User: The target is a MarR family DNA-binding transcriptional regulator from Actinomycetes.

Target sequence: MSDQPPFGATPAWALIRALREYTELSERVVDLTGAAHGLHRTDMRTLSLLMRRQAQGLVTTPSDLSRILGLSSASTTALVDRMERQGHAQRTRSETDRRSVSISHTDSAAQEGRALFVPIAQHTMRHLSQFTDEELETAVRVLQAATAAMADAERELGEGGRPQTSGS

Starting binder: EAKEFAEKYLKYLKKNDPESYEALKKYFEKLIKEIKEERKKKGHHHHGDLEEAIEEAEEKVIDTVPWLFAAELLGL

This is the structural model for those sequences.
């Protein structure tokens, strides 16, 4: 007769379930937030990217968007056109090089972030504030271990996952 | 408030991601300079121009911080 608890009753299993629950809810929160403001997930991802790159002093071109977002040139053009029509993004041409086009967010789009994300951030920080730095550092190590497990699985699938046709 | 959130996030970056913090600091300084030059071209009085430029630059940075945090928290 085993005196050990079943795996499902251990803290490790509780952690695995917590990871799933966070992931599912996080995705739903993004979708609900976007819907409330008429923004698709791709629109929000593009605005976040434009703001990160602008904060880093980088100029963003349609080619940069296509590469980073994994979109075709045509899909990138359609995305920028839609965002420009909606007042979320703008194109700027260089006066010295008319072929040089940059894409940036509008002030209005940036301001929407206050309504979209500040409440979410406040909820998150309020719940995390109950923990010490040591407790949060431990949680980081646990999450890094989970990430490493997924990286191992990805590597093994890539190394041994090729289909083989056998005449044997 | 958005300003309070931005201040807390910047403290987090300074401790945990100093490269991103320095980039935002340089961006803020660039905004101040650009705003001052724009106001000067429009014939505004020089009295208080720096403080007003700082306030406008702060607002622009504050507006972007929630989007930067969303990239971390929500994978955006």
């Amino acid at each position: 007769m085993s005196d050990q608890p079943p795996f499902g009753a251990t803290p490790a299993w509780a952690l695995i379930r917590a990871l799933r629950e966070y992931t599912e809810l996080s995705e739903r929160v993004v979708d609900l937030t976007g819907a409330a403001h008429g923004l698709h997930r791709t629109d929000m991802r593009t605005l976040s990217l434009l703001m990160r790159r602008q904060a880093q002093g980088l100029v963003t071109t349609p080619s940069d968007l296509s590469r980073i977002l994994g979109l075709s040139s045509a899909s990138t053009t359609a995305l920028v056109d839609r965002m420009e029509r909606q007042g979320h993004a703008q194109r700027t041409r260089s006066e010295t090089d008319r072929r040089s086009v940059s894409i940036s967010h509008t002030d209005s789009a940036a301001q929407e972030g206050r309504a979209l994300f500040v409440p979410i951030a406040q909820h998150t920080m309020r719940h995390l504030s109950q923990f010490t730095d040591e407790e949060l550092e431990t949680a980081v190590r646990v999450l890094q271990a989970a990430t490493a497990a997924m990286a191992d699985a990805e590597r093994e699938l890539g190394e041994g996952g090729r289909p083989q046709t056998s005449g044997s | 408030e958005a300003k309070e959130f931005a201040e807390k996030y910047l403290k987090y970056l300074k401790k945990n991601d100093p490269e991103s913090y320095e980039a935002l600091k340089k961006y803020f300084e660039k905004l101040i300079k650009e705003i001052k030059e724009e106001r000067k071209k429009k014939g505004h009085h020089h009295h208080g121009d720096l403080e007003e430029a700082i306030e406008e630059a702060e607002e622009k940075v504050i507006d972007t911080v929630p989007w930067l945090f969303a990239a971390e928290l929500l994978g955006l």

Reply: All structures and binding changes here are computed predictions, not measurements.

User: Which direction does affinity move with aspartate in place of the binder's Glu1 and isoleucine in place of its Leu68?

Reply: Predicted affinity stays about level, so the starting binder remains the running best. Isoleucine, on the binder's third helix, lies against the target's Met51 and Arg52 just as leucine does. At the binder's tip, Asp1 grazes target Val118 as well as Gln122. Both mutations preserve the side chain's general chemistry.

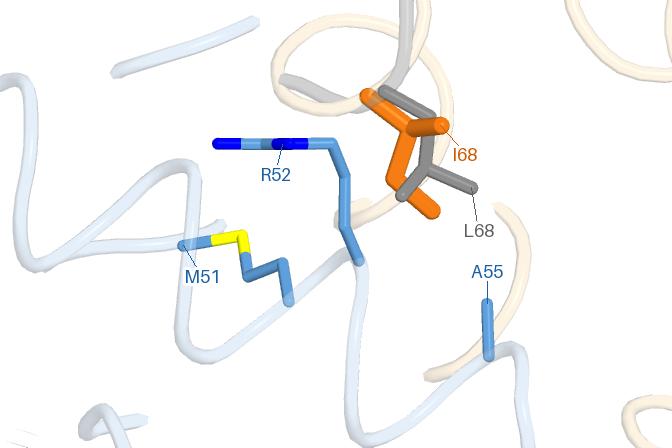
Isoleucine (orange) in place of binder Leu68 (gray), with target Met51, Arg52 and Ala55 (blue). These views use one predicted model apiece and draw its polar contacts as dashes; the text follows the consensus of the predictions, so the two can differ.

User: How would binding shift if the binder took on leucine in place of Pro66 and aspartate in place of Glu72?

Reply: It is predicted to strengthen, making this candidate the running best. Pro66 rests on the target's Gly113, Phe117 and Val118, whereas leucine reaches a hydrophobic patch formed by Val118, Ala121 and Met125. Leucine also generally suits a helix better. Asp72 forms a salt bridge with target Arg52, where Glu72 has no lasting contact. Either mutation, or both, could supply the gain.

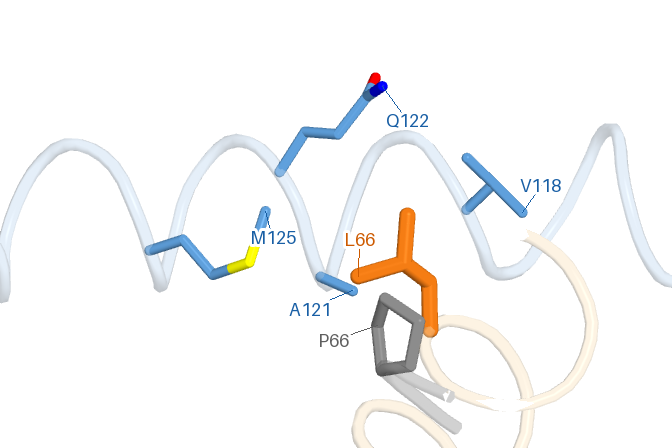
Leucine in place of Pro66, with the old binder overlaid on the new pose, near target Val118, Ala121, Gln122 and Met125.

User: Is tyrosine in place of Leu68 an upgrade?

Reply: No, it is a predicted downgrade, and Leu68 stays. Both side chains meet the target's Met51 and Arg52, so those contacts do not explain the loss. Since isoleucine appears tolerated here, the site may prefer a moderate aliphatic group to a bulky ring with a polar tip.

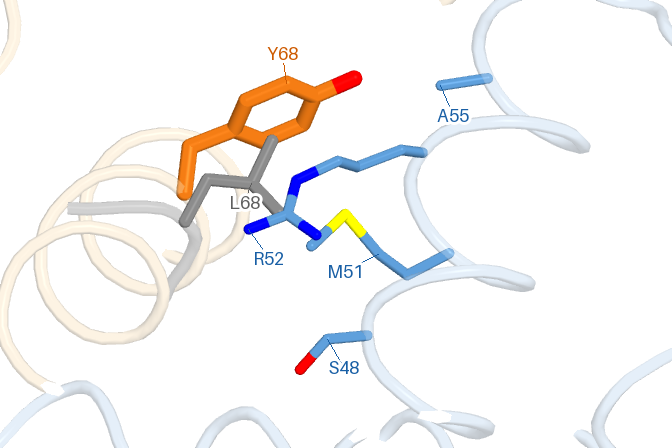
Tyrosine in place of Leu68, beside target Ser48, Met51, Arg52 and Ala55.

User: What is the net effect of glutamate in place of Asp63 and lysine in place of Leu76?

Reply: A large net loss in predicted binding, so neither is kept. Leu76, the binder's last residue, nestles among the target's Val30, Arg41, Arg45 and Phe117. Lysine holds on only to Val30 and brings a positive charge close to Arg41. Binder Glu63 gains a salt bridge to target Arg114 but lacks aspartate's contact with Val118. Repulsion and lost hydrophobic contact make lysine the likelier cause, though the pairing leaves that open.

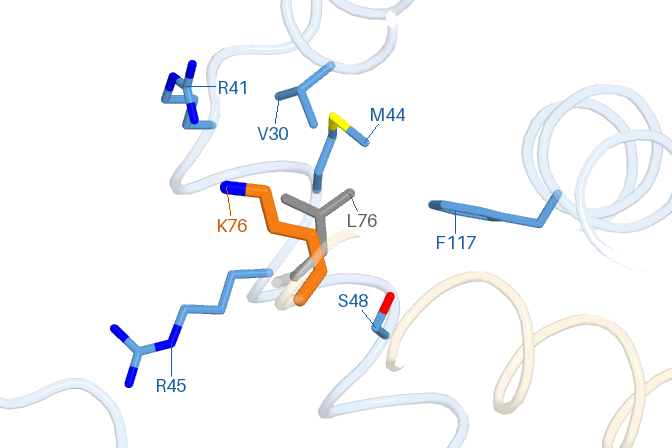
Lysine in place of Leu76, among target Val30, Arg41, Met44, Arg45, Ser48 and Phe117.

User: Does aspartate in place of Glu1, on its own, retain, exceed or fall short of the running best's binding?

Reply: It exceeds it in the prediction and is carried forward. Glu1 has no persistent contact in the running best, and Asp1 only brushes target Gln122, which hardly explains the gain. The benefit may be indirect: binder Ala2 now meets target Arg114, binder Phe5 meets target Ala121, and binder Tyr27 hydrogen bonds to target Gln54.

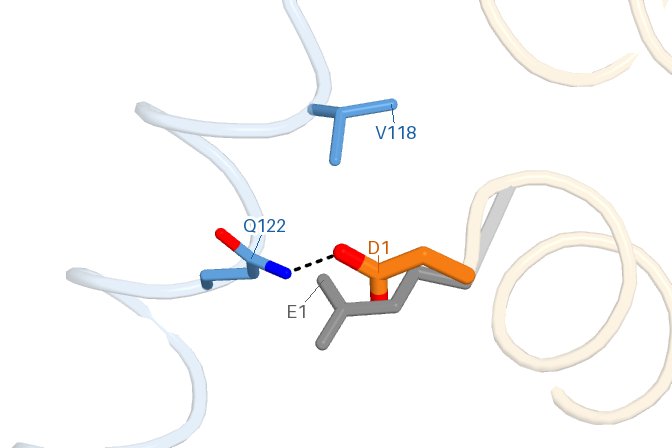
Aspartate in place of Glu1, with the old binder overlaid on the new pose, near target Val118 and Gln122.

User: Which way does affinity move with methionine in place of both Phe5 and Trp67?

Reply: Sharply downward, the prediction says, and both are dropped. Trp67, on the third helix, fills a target pocket lined by Met44, Leu47, Ser48, Met51, Ala110, Gly113, Leu116 and Phe117, and hydrogen bonds to the backbone of Ala110. Methionine loses that bond and much of the lining. On the first helix, Met5 keeps phenylalanine's contact with target Met125 but loses Ala121. The underfilled pocket probably matters most, although this candidate cannot separate the two.

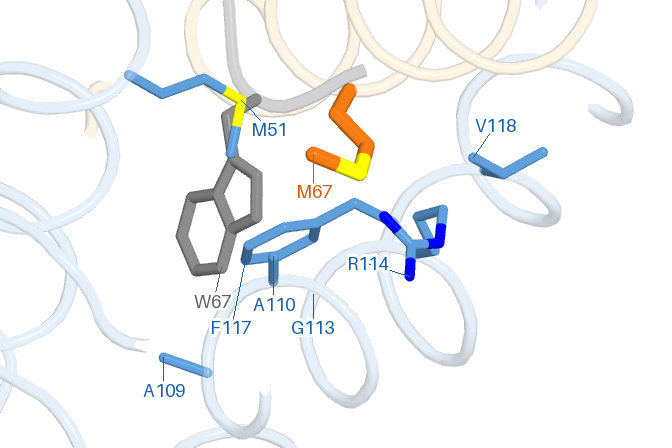
Methionine in place of Trp67, with target residues including Met51, Ala110, Gly113, Arg114 and Phe117.

User: How would binding shift with leucine in place of Ala2?

Reply: It is expected to weaken greatly, so alanine stays. Ala2, on the first helix, sits against target Arg114, while leucine meets Val118 and Gln122 instead. Binder Glu59 loses its salt bridge and backbone hydrogen bond to Arg114, and binder Lys60 loses its salt bridge to target Asp107. The extra bulk may disturb this polar network.

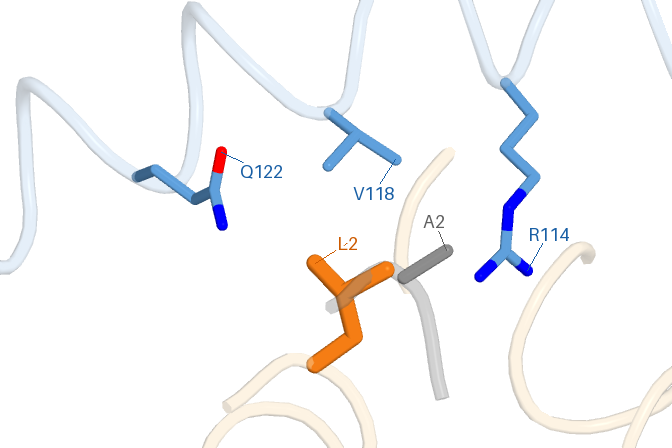
Leucine in place of Ala2, near target Arg114, Val118 and Gln122.

User: Is tryptophan in place of Ala2, together with glutamine in place of Ala71, an upgrade?

Reply: No, the pair is modelled as a downgrade and is set aside. Trp2 keeps the contact with target Arg114 and adds Val118. Gln71 hydrogen bonds to target Arg52, which alanine only skims. Added contacts thus need not mean better predicted binding. Binder Glu59 again loses its backbone hydrogen bond to Arg114, consistent with a preference for a small residue at position 2, though glutamine may share responsibility.

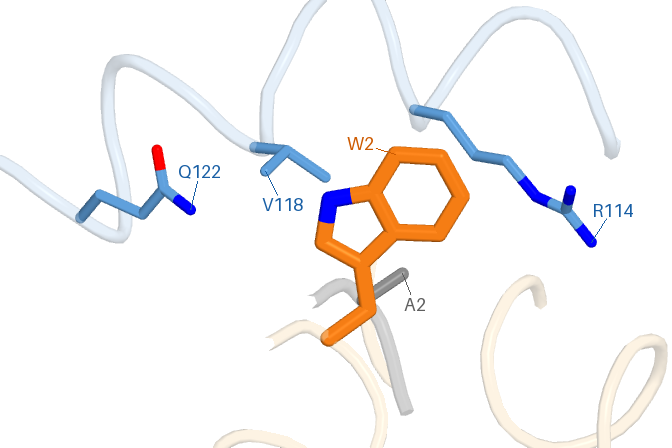
Tryptophan in place of Ala2, near target Arg114, Val118 and Gln122.

User: What is the net effect of tyrosine in place of Trp67?

Reply: A large loss in computed binding, so tryptophan remains. Tyrosine still touches the target's Ser48, Met51, Gly113 and Phe117, but no longer reaches Met44, Leu47 or Leu116, and the hydrogen bond to the Ala110 backbone disappears. This single mutation suggests that an aromatic ring is not enough. The pocket seems to need the size of tryptophan's double ring and the placement of its NH donor.

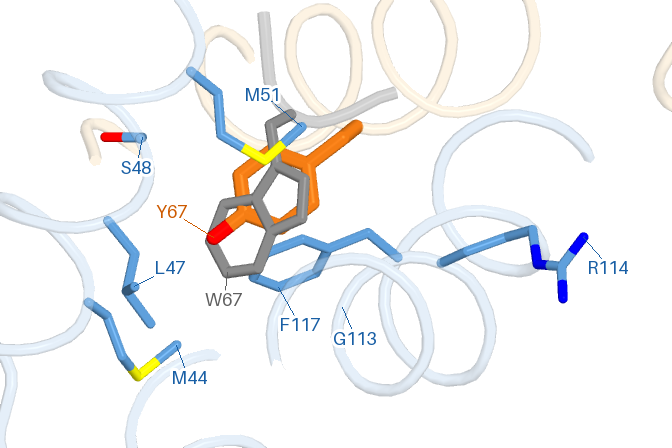
Tyrosine in place of Trp67, among target Met44, Leu47, Ser48, Met51, Gly113, Arg114 and Phe117.

User: Determine whether arginine in place of Glu59 retains, exceeds or falls short of the running best's binding.

Reply: It is predicted to fall short and is not kept. Glu59, on the third helix, engages target Arg114 through a salt bridge and a backbone hydrogen bond. Arginine finds no stable partner, and the bridge from binder Lys60 to target Asp107 also goes. A positive charge probably suits the surroundings of Arg114 poorly.

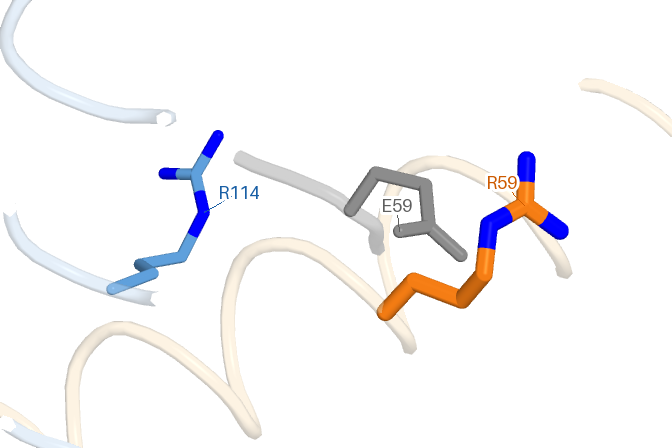
Arginine in place of Glu59, with target Arg114.

User: Where does affinity go with tyrosine in place of Asp63 and methionine in place of Leu73?

Reply: Downward in the prediction, leaving the running best unchanged. Asp63 lies against the target's Ala110 and Gln111 and pairs with the charge of Arg114. Tyrosine leans on Arg114 and Val118 but cannot form the salt bridge, and binder Glu59 loses its bonds to Arg114 too. Met73 engages target Tyr22 and Thr124, whereas leucine only grazes Tyr22 and Ile120. The lost charge pairing plausibly outweighs anything methionine adds.

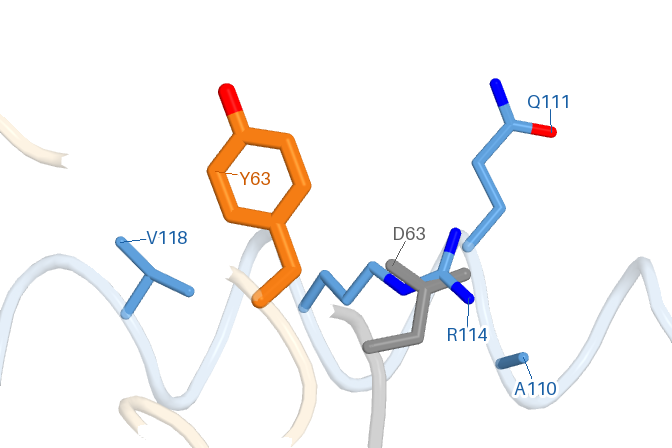
Tyrosine in place of Asp63, beside target Ala110, Gln111, Arg114 and Val118.

User: How would binding shift with glutamate in place of Ile62 and tyrosine in place of Leu73?

Reply: It is expected to strengthen, and this candidate becomes the running best. Ile62 scarcely reaches target Arg114, while glutamate forms a salt bridge with it, as binder Glu59 gives up its own. Tyr73 makes no consistent target contact, and binder Leu76 gains a backbone hydrogen bond to target Ser48. The new bridge is a tempting explanation, but neither mutation can take the credit alone.

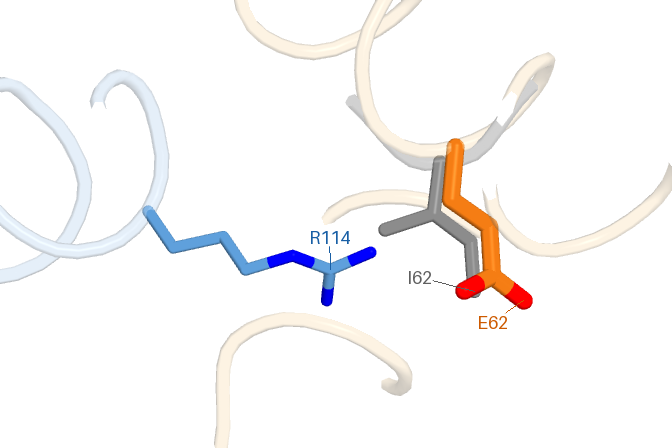
Glutamate in place of Ile62, with target Arg114.

User: Is tryptophan in place of Phe69 an upgrade?

Reply: It is more of a predicted sidegrade, so Phe69 stays. Phenylalanine, on the third helix, touches target Ala121, and tryptophan extends to Phe117 as well. There appears to be room for the larger ring, but little reward for it.

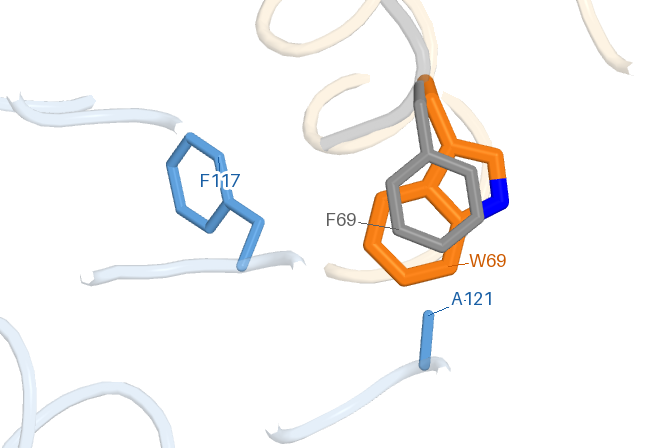
Tryptophan in place of Phe69, beside target Phe117 and Ala121.

User: What is the net effect of histidine in place of Phe5 and alanine in place of Asp63?

Reply: A large loss in modelled binding, and neither is adopted. Ala63 touches target Arg114 but gives up the salt bridge and the contacts with Ala110 and Gln111. The more polar His5 meets target Met125 instead of Ala121. The whole binder also shifts on the target, so the loss is hard to assign to either mutation.

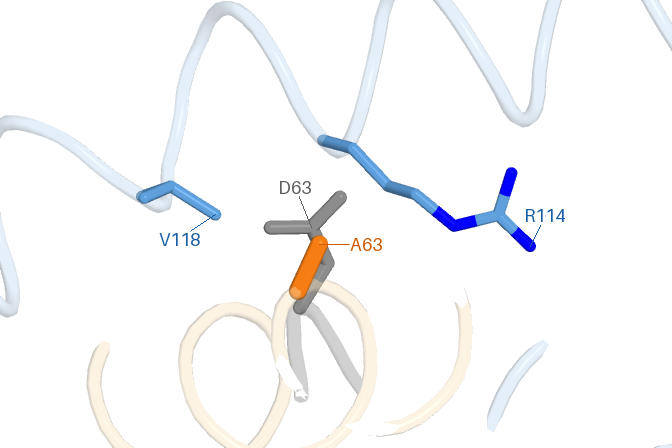
Alanine in place of Asp63, with the old binder overlaid on the new pose, near target Arg114 and Val118.

User: Does glutamine in place of Glu62 retain, exceed or fall short of the running best's binding?

Reply: It roughly retains the predicted binding, and Glu62 stays. Neutral glutamine loses the salt bridge and only brushes target Arg114. That bridge therefore seems dispensable, and the earlier gain may owe more to replacing isoleucine with a polar residue, or to binder Tyr73.

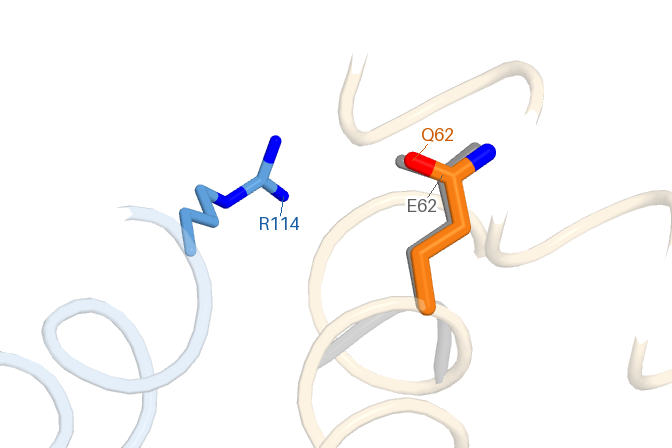
Glutamine in place of Glu62, with target Arg114.

User: Which direction does affinity move with glutamate in place of Asp1 and threonine in place of Asp63?

Reply: Predicted affinity falls steeply, so both are discarded. Thr63 hydrogen bonds to the target's Gln111 and Arg114 but lacks aspartate's salt bridge. Glu1 grazes target Gln122 much as Asp1 does, yet it reverses an earlier favorable mutation, so both changes may contribute.

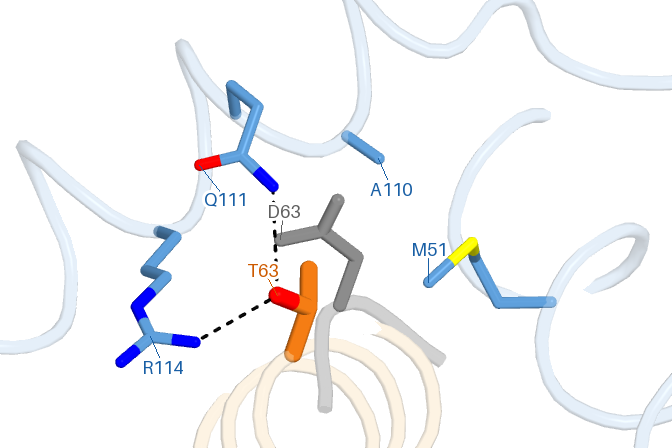
Threonine in place of Asp63, beside target Met51, Ala110, Gln111 and Arg114.

User: Which candidate is best overall, and what does this target want from a binder?

Reply: The best carries Asp1, Glu62, Leu66, Asp72 and Tyr73. It is predicted to bind far better than the start, with a confidently modelled interface.

Its sequence: DAKEFAEKYLKYLKKNDPESYEALKKYFEKLIKEIKEERKKKGHHHHGDLEEAIEEAEEKVEDTVLWLFAADYLGL

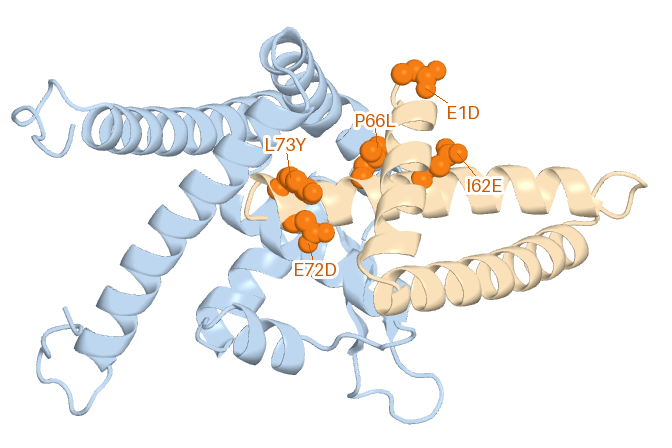
The final complex, with the target pale blue, the binder pale orange and side chains that differ from the start as orange spheres.

The predictions favor an interface carried by the binder's third helix and tail. Position 67 wants tryptophan, filling the pocket around target Met51 and Phe117 and bonding to the Ala110 backbone. Leucine suits binder positions 66, 68 and 76, although the evidence at 66 and 76 comes from paired mutations.

Near target Arg114, they favor binder Glu59, Asp63 and a small Ala2. Every candidate replacing Asp63 fares worse, though each carries a second mutation, and the same caution applies to Phe5. Aspartate is preferred to glutamate at position 1, while 62 accepts glutamine and 69 accepts tryptophan.

The predictions argue against a smaller side chain at binder position 67, bulk at 2, tyrosine at 68, and positive charge at 59 or 76, where the target presents arginines of its own.